Side-chain recognition of a YheU family protein by an antibody Fv

The starting design is an antibody Fv that sits across helix, strand and loop residues of its target, a YheU family protein from Legionellaceae. All structures and binding outcomes described here come from computation, not from measurement.

Target sequence: MIEIDSSLLSKAHLDSLISQIIAQKAAYDGADKRGIDEKKQQLLQQIQQGLSVIVYDAKDHFYDVISAEEFQKSCP

Starting design: VH: EVQLVQSGAEVKKPGASVKVSCKASGYSLAFFVTHWVRQAPGQGLEWIGGILPVAGRRIYRRKFQGRVTMTADTSTSTVYMELSSLRSEDTAVYYCARFDHNGLSYWGQGTLVTVSS VL: DVQVTQSPSSLSASVGDRVTITCRSSQSLLTDRGRNYLSWYLHKPGKAPQLLIYEASKRASGVPDRFSGSGSGTDFTLTISSLQPEDFATYYCMQSRNDRLTFGQGTKVEIK

Predicted structure:
């Protein structure tokens, strides 16, 4: 997995990428009755705090947000 | 609608460089890998490399390592491929294409690069 | 490096014939998520390549149902169930199991 340095993204690019990740997860997990805006703000806050990182999987060609702890465990 | 539009045909001498542009519309260029593929006369399709702008990631076929540079300008929604030290066997039509999990779904119209003395 | 090999290199067929093209990969294209990263393209002179099949067996939007793909792992097949005059082209398989792409050498289909 490749880490995306969110501090190098414009605000517009970061917002667009997080929206895309949420939309992909909603399609897999089915309908979520909580607001999409609430999920987006939670993810943005976790990323800003360094608790979560944005990643790209080059083997399966998708973006995700995972915990910083999980990312460190997946690094060789 | 998704569209990729490439710069026009180029004629170059051996040893020169060429820079081909690929302008994307209808989507955010930053979040998709853009690949470059060429076809020389009488030959098959040959992958050159790809760029993922949001990650700053560039992957080149080993054959082209050291001669190819891919860059992106997300403010103009444009990817560039520069091939240096041109040889006659680099004469080909060069395509850009967007990758997603559907494969190479969207292609530019192609750019003919002719290398002749 | 993943190599992919197509067979045959060329063929001649009549309108209405069933055409089968094979692609073999040097490494498995099947992921842990159960997806086969093998795609098929049609290419005519003077035009950009066109995606026909992705994930081994899924037709791209607007592709006629006479085109089908099958196979898994290392062995894959493109089938044209009833060849039409517009199907004269060169066909390519391509692996995308990672961020490096490999095309097969191509199969030229000539309509007699």
């Amino acid at each position: 997995m490749i880490e995306i340095d969110s501090s190098l993204l414009s605000k517009a690019h970061l917002d667009s990428l997080i929206s895309q990740i949420i939309a992909q997860k909603a399609a897999y997990d089915g309908a979520d009755k909580r607001g999409i805006d609430e999920k987006k703000q939670q993810l943005l806050q976790q990323i800003q705090q360094g608790l979560s990182v944005i990643v790209y999987d080059a083997k399966d060609h998708f973006y995700d947000v995972i915990s910083a702890e999980e990312f460190q465990k997946s690094c060789p | 609608e998704v569209q990729l539009v490439q710069s026009g045909a180029e004629v170059k001498k051996p040893g020169a460089s060429v820079k081909v542009s690929c302008k994307a519309s209808g989507y955010s260029l930053a979040f998709f890998v853009t690949h470059w593929v060429r076809q020389a006369p009488g030959q098959g399709l040959e992958w050159i490399g790809g760029i993922l702008p949001v990650a700053g990631r560039r992957i080149y076929r080993r054959k082209f390592q050291g001669r190819v540079t891919m860059t992106a300008d997300t403010s103009t929604s444009t990817v560039y491929m520069e091939l240096s030290s041109l040889r006659s066997e680099d004469t080909a039509v060069y395509y850009c294409a967007r990758f997603d999990h559907n494969g190479l779904s969207y292609w530019g119209q192609g750019t003919l690069v002719t290398v002749s003395s | 490096d993943v190599q992919v090999t197509q067979s045959p290199s060329s063929l001649s067929a009549s309108v209405g014939d069933r055409v089968t093209i094979t692609c073999r990969s040097s490494q498995s294209l099947l992921t842990d998520r159960g997806r086969n990263y093998l795609s098929w393209y049609l290419h005519k002179p003077g035009k950009a390549p066109q995606l026909l099949i992705y994930e081994a067996s899924k037709r791209a939007s607007g592709v006629p149902d006479r085109f089908s793909g099958s196979g898994s792992g290392t062995d894959f097949t493109l089938t044209i169930s009833s060849l039409q005059p517009e199907d004269f082209a060169t066909y390519y398989c391509m692996q995308s199991r990672n961020d490096r792409l490999t095309f097969g050498q191509g199969t030229k289909v000539e309509i007699k």

Numbering is sequential along each chain. Heavy-chain F31 lies against target helix residues H13, S16 and L17 and strand residue Y63. Heavy-chain L52, V54 and R57 cover target I2, I4, L9, Y56 and Y63, a largely hydrophobic surface. The light chain meets the more polar stretch from target A58 to F62. Each trial modifies the parent sequence, the best design up to that point, and is judged against it.

Trial 1 makes heavy-chain F31Q/A55F, and predicted affinity falls. In the parent sequence, F31 of CDR-H1 packs against the target helix, while A55 of CDR-H2 grazes target I2 and I4. The variant cannot be placed reliably. Lost aromatic packing and crowding at position 55 are both plausible causes.

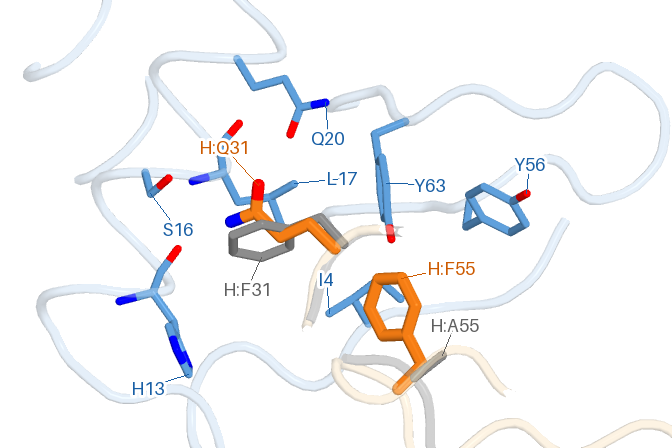
Heavy-chain F31Q/A55F overlaid on the parent pose near target I4, H13, L17 and Y63, with old side chains gray, new ones orange and target residues blue. These views use one predicted model apiece and draw its polar contacts as dashes; some don't hold up in repeat predictions, and the text doesn't count them.

Trial 2, heavy-chain F99L, leaves predicted affinity about the same. Either side chain at this CDR-H3 position rests on target H61, suggesting that the contact does not need an aromatic ring. The substitution is not kept.

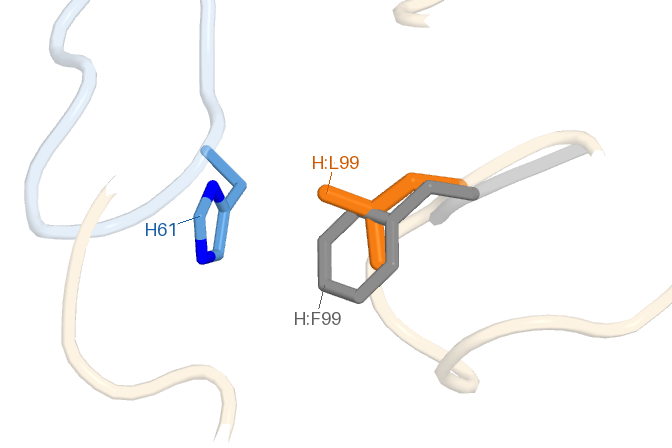
Heavy-chain F99L beside target H61.

In trial 3, light-chain R35N/D99A has a negative predicted effect. R35 in CDR-L1 has no stable target partner beforehand, and D99 in CDR-L3 lies against target A58. With no dependable model of the new complex, the loss cannot be assigned to either substitution.

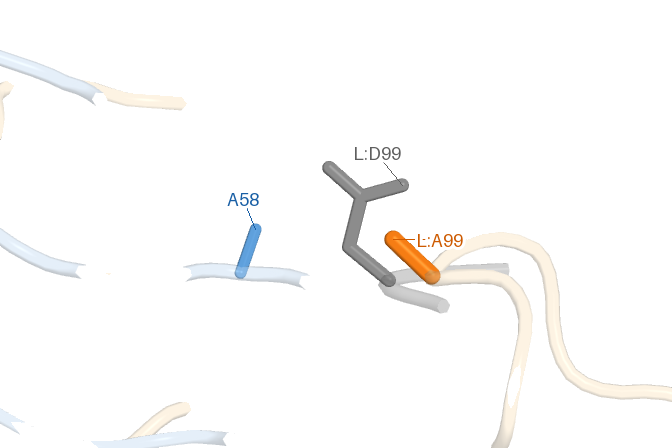
Light-chain D99A overlaid on the parent pose near target A58.

Trial 4 combines heavy-chain F32Y with light-chain Y37M, and predicted affinity rises. Heavy-chain Y32 in CDR-H1 just reaches target Q20 and Y63, where phenylalanine makes no steady contact. In CDR-L1, methionine gives up the tyrosine's hydrogen bonds to target D60 and only brushes K59 and H61. Light-chain R35, however, now forms a salt bridge with D60 and a hydrogen bond to its backbone. A charged partner may suit this acidic loop residue better, though neither substitution is tested alone. Both are carried forward.

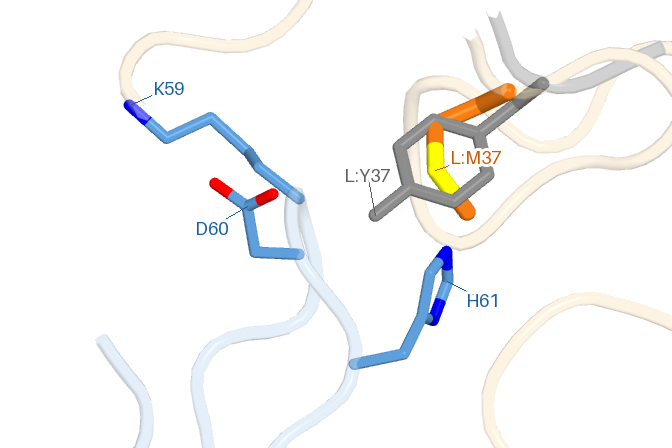
Light-chain Y37M beside target K59, D60 and H61.

With light-chain T31K in trial 5, predicted affinity falls sharply. This CDR-L1 threonine packs against target D60 and hydrogen-bonds to it, and the lysine variant has no well-defined pose. Although its charge complements aspartate, lysine is probably too long to reproduce that close fit.

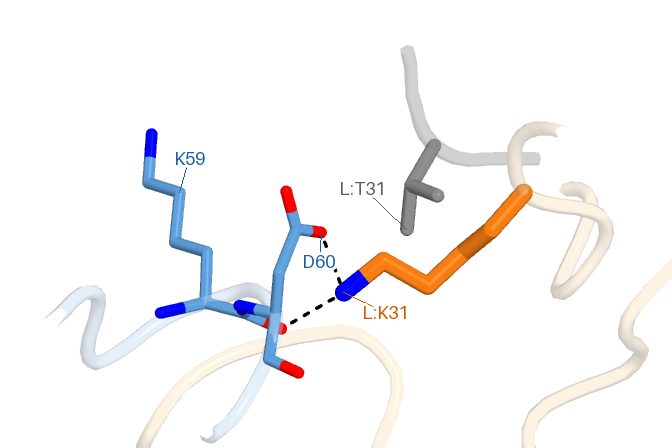
Light-chain T31K beside target K59 and D60.

Trial 6 pairs heavy-chain F99L with light-chain N98D, and the predicted effect is negative. Leucine still meets target H61, and position 98 in CDR-L3 remains in light contact with the target, but heavy-chain V54 loses its packing on target L9. Since F99L alone is neutral in the starting design, suspicion falls on the added negative charge near the loop bearing target D60.

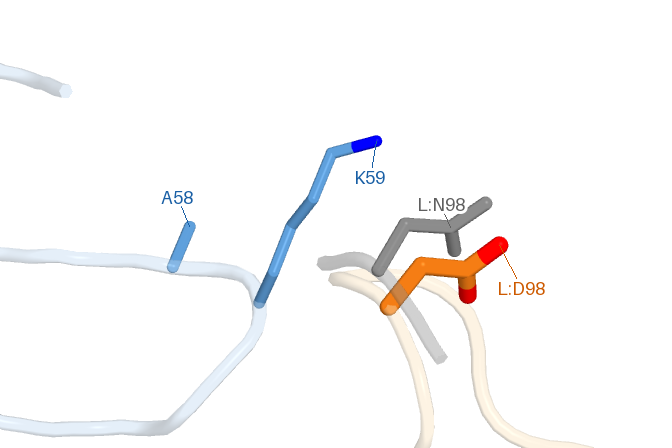
Light-chain N98D beside target A58 and K59.

Light-chain S96A, in trial 7, is predicted to be neutral. This CDR-L3 residue hydrogen-bonds to target H61 through its backbone, which alanine also does. The parent sequence retains serine.

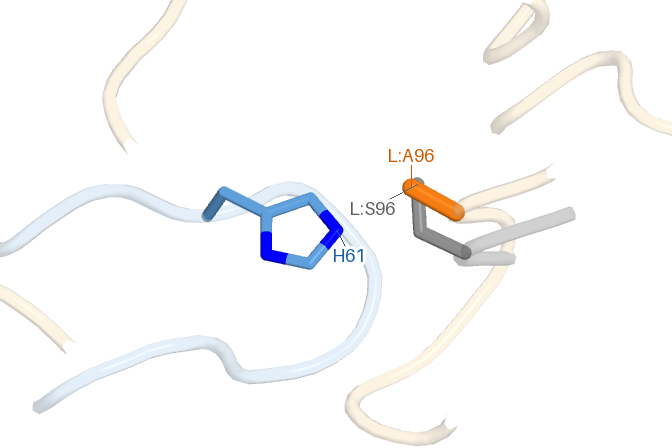
Light-chain S96A beside target H61.

Trial 8 introduces light-chain T31W, with a strongly negative predicted effect. No reliable pose emerges. A bulky indole seems unlikely to fit where the small threonine hydrogen-bonds to target D60.

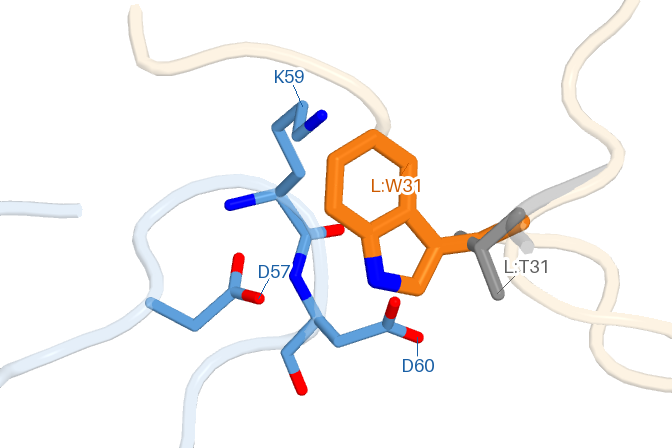
Light-chain T31W overlaid on the parent pose near target D57, K59 and D60.

In trial 9, light-chain S96G leaves predicted affinity essentially unchanged and is not adopted. The backbone hydrogen bond to target H61 survives even without a side chain. Together with the alanine result, this suggests that the serine hydroxyl contributes little.

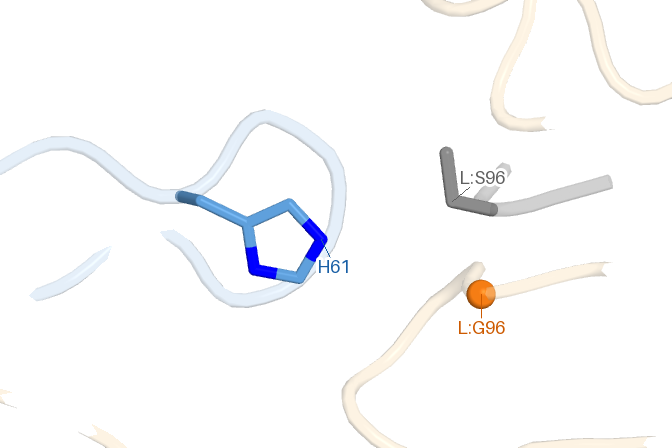
Light-chain S96G beside target H61.

Trial 10 joins heavy-chain F31W to light-chain T31L, and predicted affinity falls steeply. The phenylalanine being replaced contacts target H13, L17 and Y63, and the threonine contacts D60. The variant's placement is uncertain. Tryptophan may crowd the helix, and leucine has no hydroxyl to offer D60, but their shares cannot be separated.

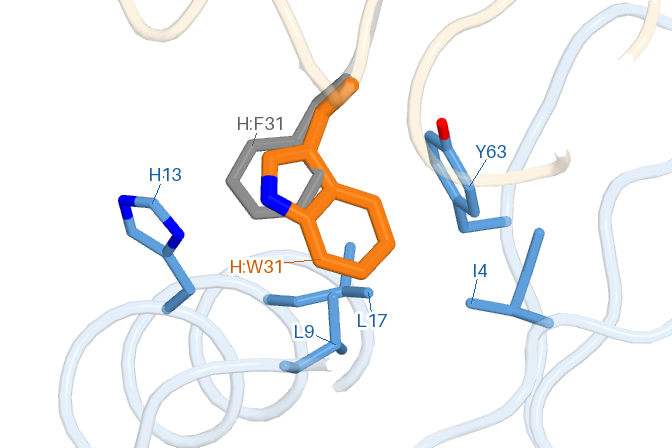
Heavy-chain F31W overlaid on the parent pose near target I4, L9, H13, L17 and Y63.

For heavy-chain A55V/F99L in trial 11, the predicted effect is negative. Position 55 trades glancing contacts with target I2 and I4 for equally slight ones with E3 and I4. Leucine stays on target H61, and light-chain R33 even gains a salt bridge to D60. These contacts do not explain the loss, although the earlier neutrality of F99L points tentatively to valine.

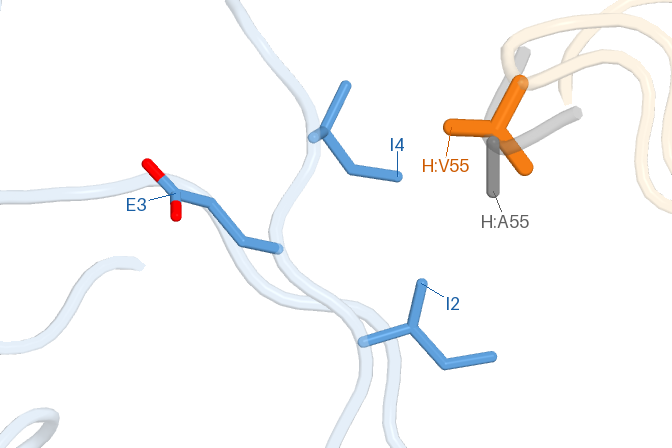
Heavy-chain A55V beside target I2, E3 and I4.

Trial 12 makes light-chain R97L, and predicted affinity rises. The CDR-L3 arginine only skims target K59, and leucine likewise skims A58 and K59. The clearer changes are in CDR-L1, where light-chain T31 gains packing on K59, and light-chain R33 packs against target D57 and forms a salt bridge with it. Removing a positive charge near the lysine may let the neighboring loop settle closer. L97 enters the parent sequence.

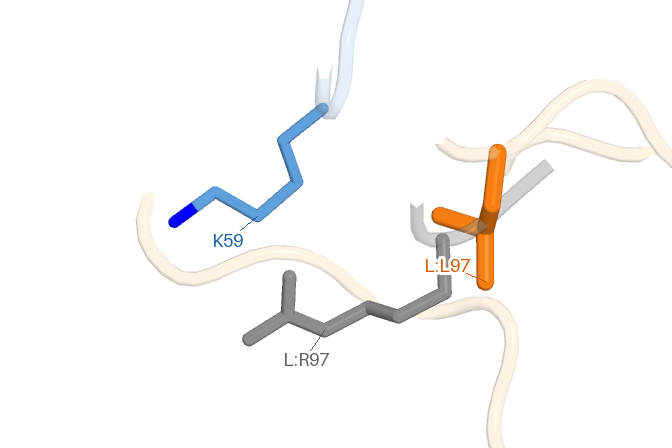
Light-chain R97L beside target K59.

In trial 13, light-chain T31R/D32N has a large negative predicted effect. Arginine forms a salt bridge with target D60 in place of threonine's hydrogen bond and packing there, while asparagine forfeits the salt bridge from D32 to target K59. Light-chain R33 also loses its hold on D57 and its packing on D60. The new ion pair apparently cannot repay the disruption around it.

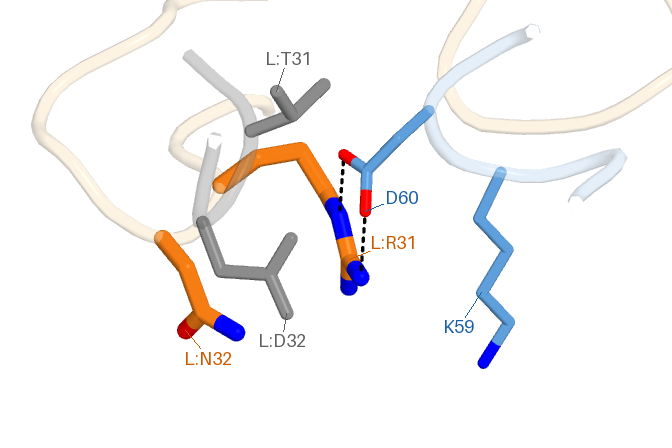
Light-chain T31R/D32N beside target K59 and D60.

Trial 14 tests heavy-chain F99P with light-chain N98D, and predicted affinity falls a long way. In the parent sequence, F99 rests on target H61 and N98 makes backbone-to-backbone hydrogen bonds with A58 and K59. The variant yields no trustworthy pose. Proline may distort CDR-H3, and aspartate may again be electrostatically unfavorable.

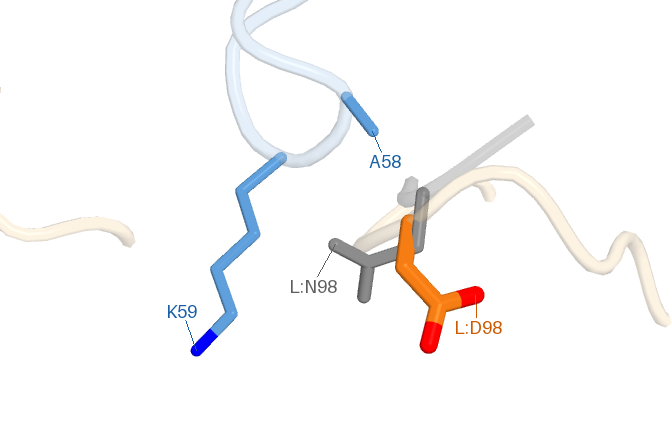
Light-chain N98D beside target A58 and K59.

With light-chain T31S/N98G in trial 15, predicted affinity falls. Serine keeps the hydrogen bond to target D60 but loses threonine's packing on K59 and D60. Glycine retains the backbone bond to K59 and exchanges that to A58 for one to H61. Light-chain R33, R35 and M37 also lose packing. The missing methyl group, a more flexible CDR-L3 or both could be responsible.

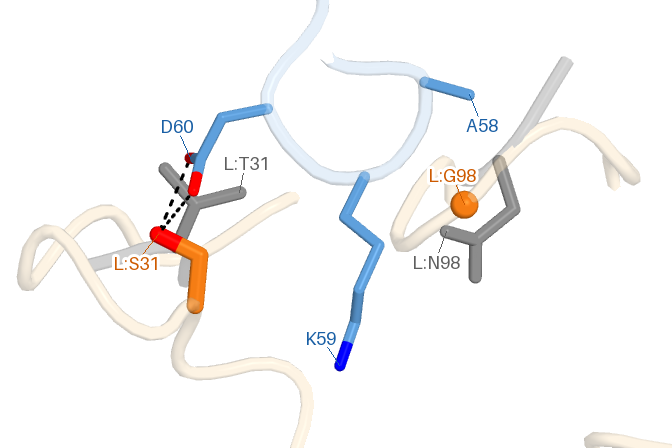
Light-chain T31S/N98G beside target A58, K59 and D60.

Trial 16 makes heavy-chain S28I/F99L, and the predicted effect is positive. In CDR-H1, serine scarcely reaches target H13, whereas isoleucine packs against it. Leucine preserves the contact with target H61, and light-chain T31 loses its packing on K59. Added nonpolar contact with the helix is the likelier source of the gain, though S28I is not tested alone. Both substitutions are kept.

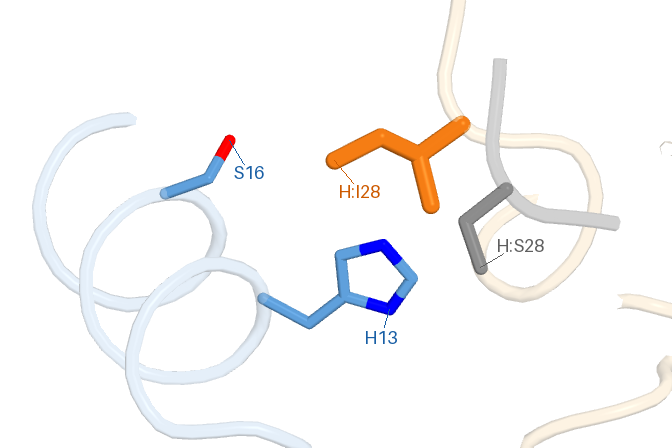
Heavy-chain S28I beside target H13 and S16.

The best design overall carries heavy-chain S28I/F32Y/F99L and light-chain Y37M/R97L. Its predicted affinity is far above that of the starting design, and its interface is modelled with moderate confidence.

Final design: VH: EVQLVQSGAEVKKPGASVKVSCKASGYILAFYVTHWVRQAPGQGLEWIGGILPVAGRRIYRRKFQGRVTMTADTSTSTVYMELSSLRSEDTAVYYCARLDHNGLSYWGQGTLVTVSS VL: DVQVTQSPSSLSASVGDRVTITCRSSQSLLTDRGRNMLSWYLHKPGKAPQLLIYEASKRASGVPDRFSGSGSGTDFTLTISSLQPEDFATYYCMQSLNDRLTFGQGTKVEIK

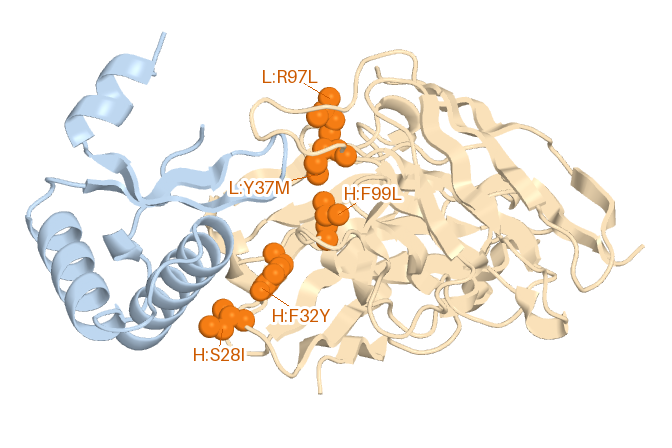
The final complex, with the target pale blue, the binder pale orange and side chains that differ from the start as orange spheres.

On the helix and the neighboring hydrophobic surface, the predictions favor nonpolar packing: heavy-chain I28 and F31 against the helix, L52 on target Y56, and V54 on target I4, L9 and Y63. Either phenylalanine or leucine at heavy-chain 99 can cover target H61.

Around target D57 to H61, they favor a closely fitted polar network. Light-chain T31 offers D60 a hydroxyl on a compact side chain, and every variant replacing it fares worse. Light-chain R33 and R35 supply positive charge to the target's aspartates, with M37 packing alongside, and leucine is preferred to arginine at light-chain 97, near target K59. Light-chain S96 and N98 bond through their backbones, and position 96 also accepts alanine or glycine. Light-chain D99 hydrogen-bonds to target Y56 and H61.

The predictions argue most clearly against long or bulky residues at light-chain 31. On the weaker evidence of paired substitutions, they also disfavor replacing heavy-chain F31, enlarging heavy-chain A55, placing proline at heavy-chain 99, putting aspartate or glycine at light-chain 98, and neutralizing light-chain D32, R35 or D99.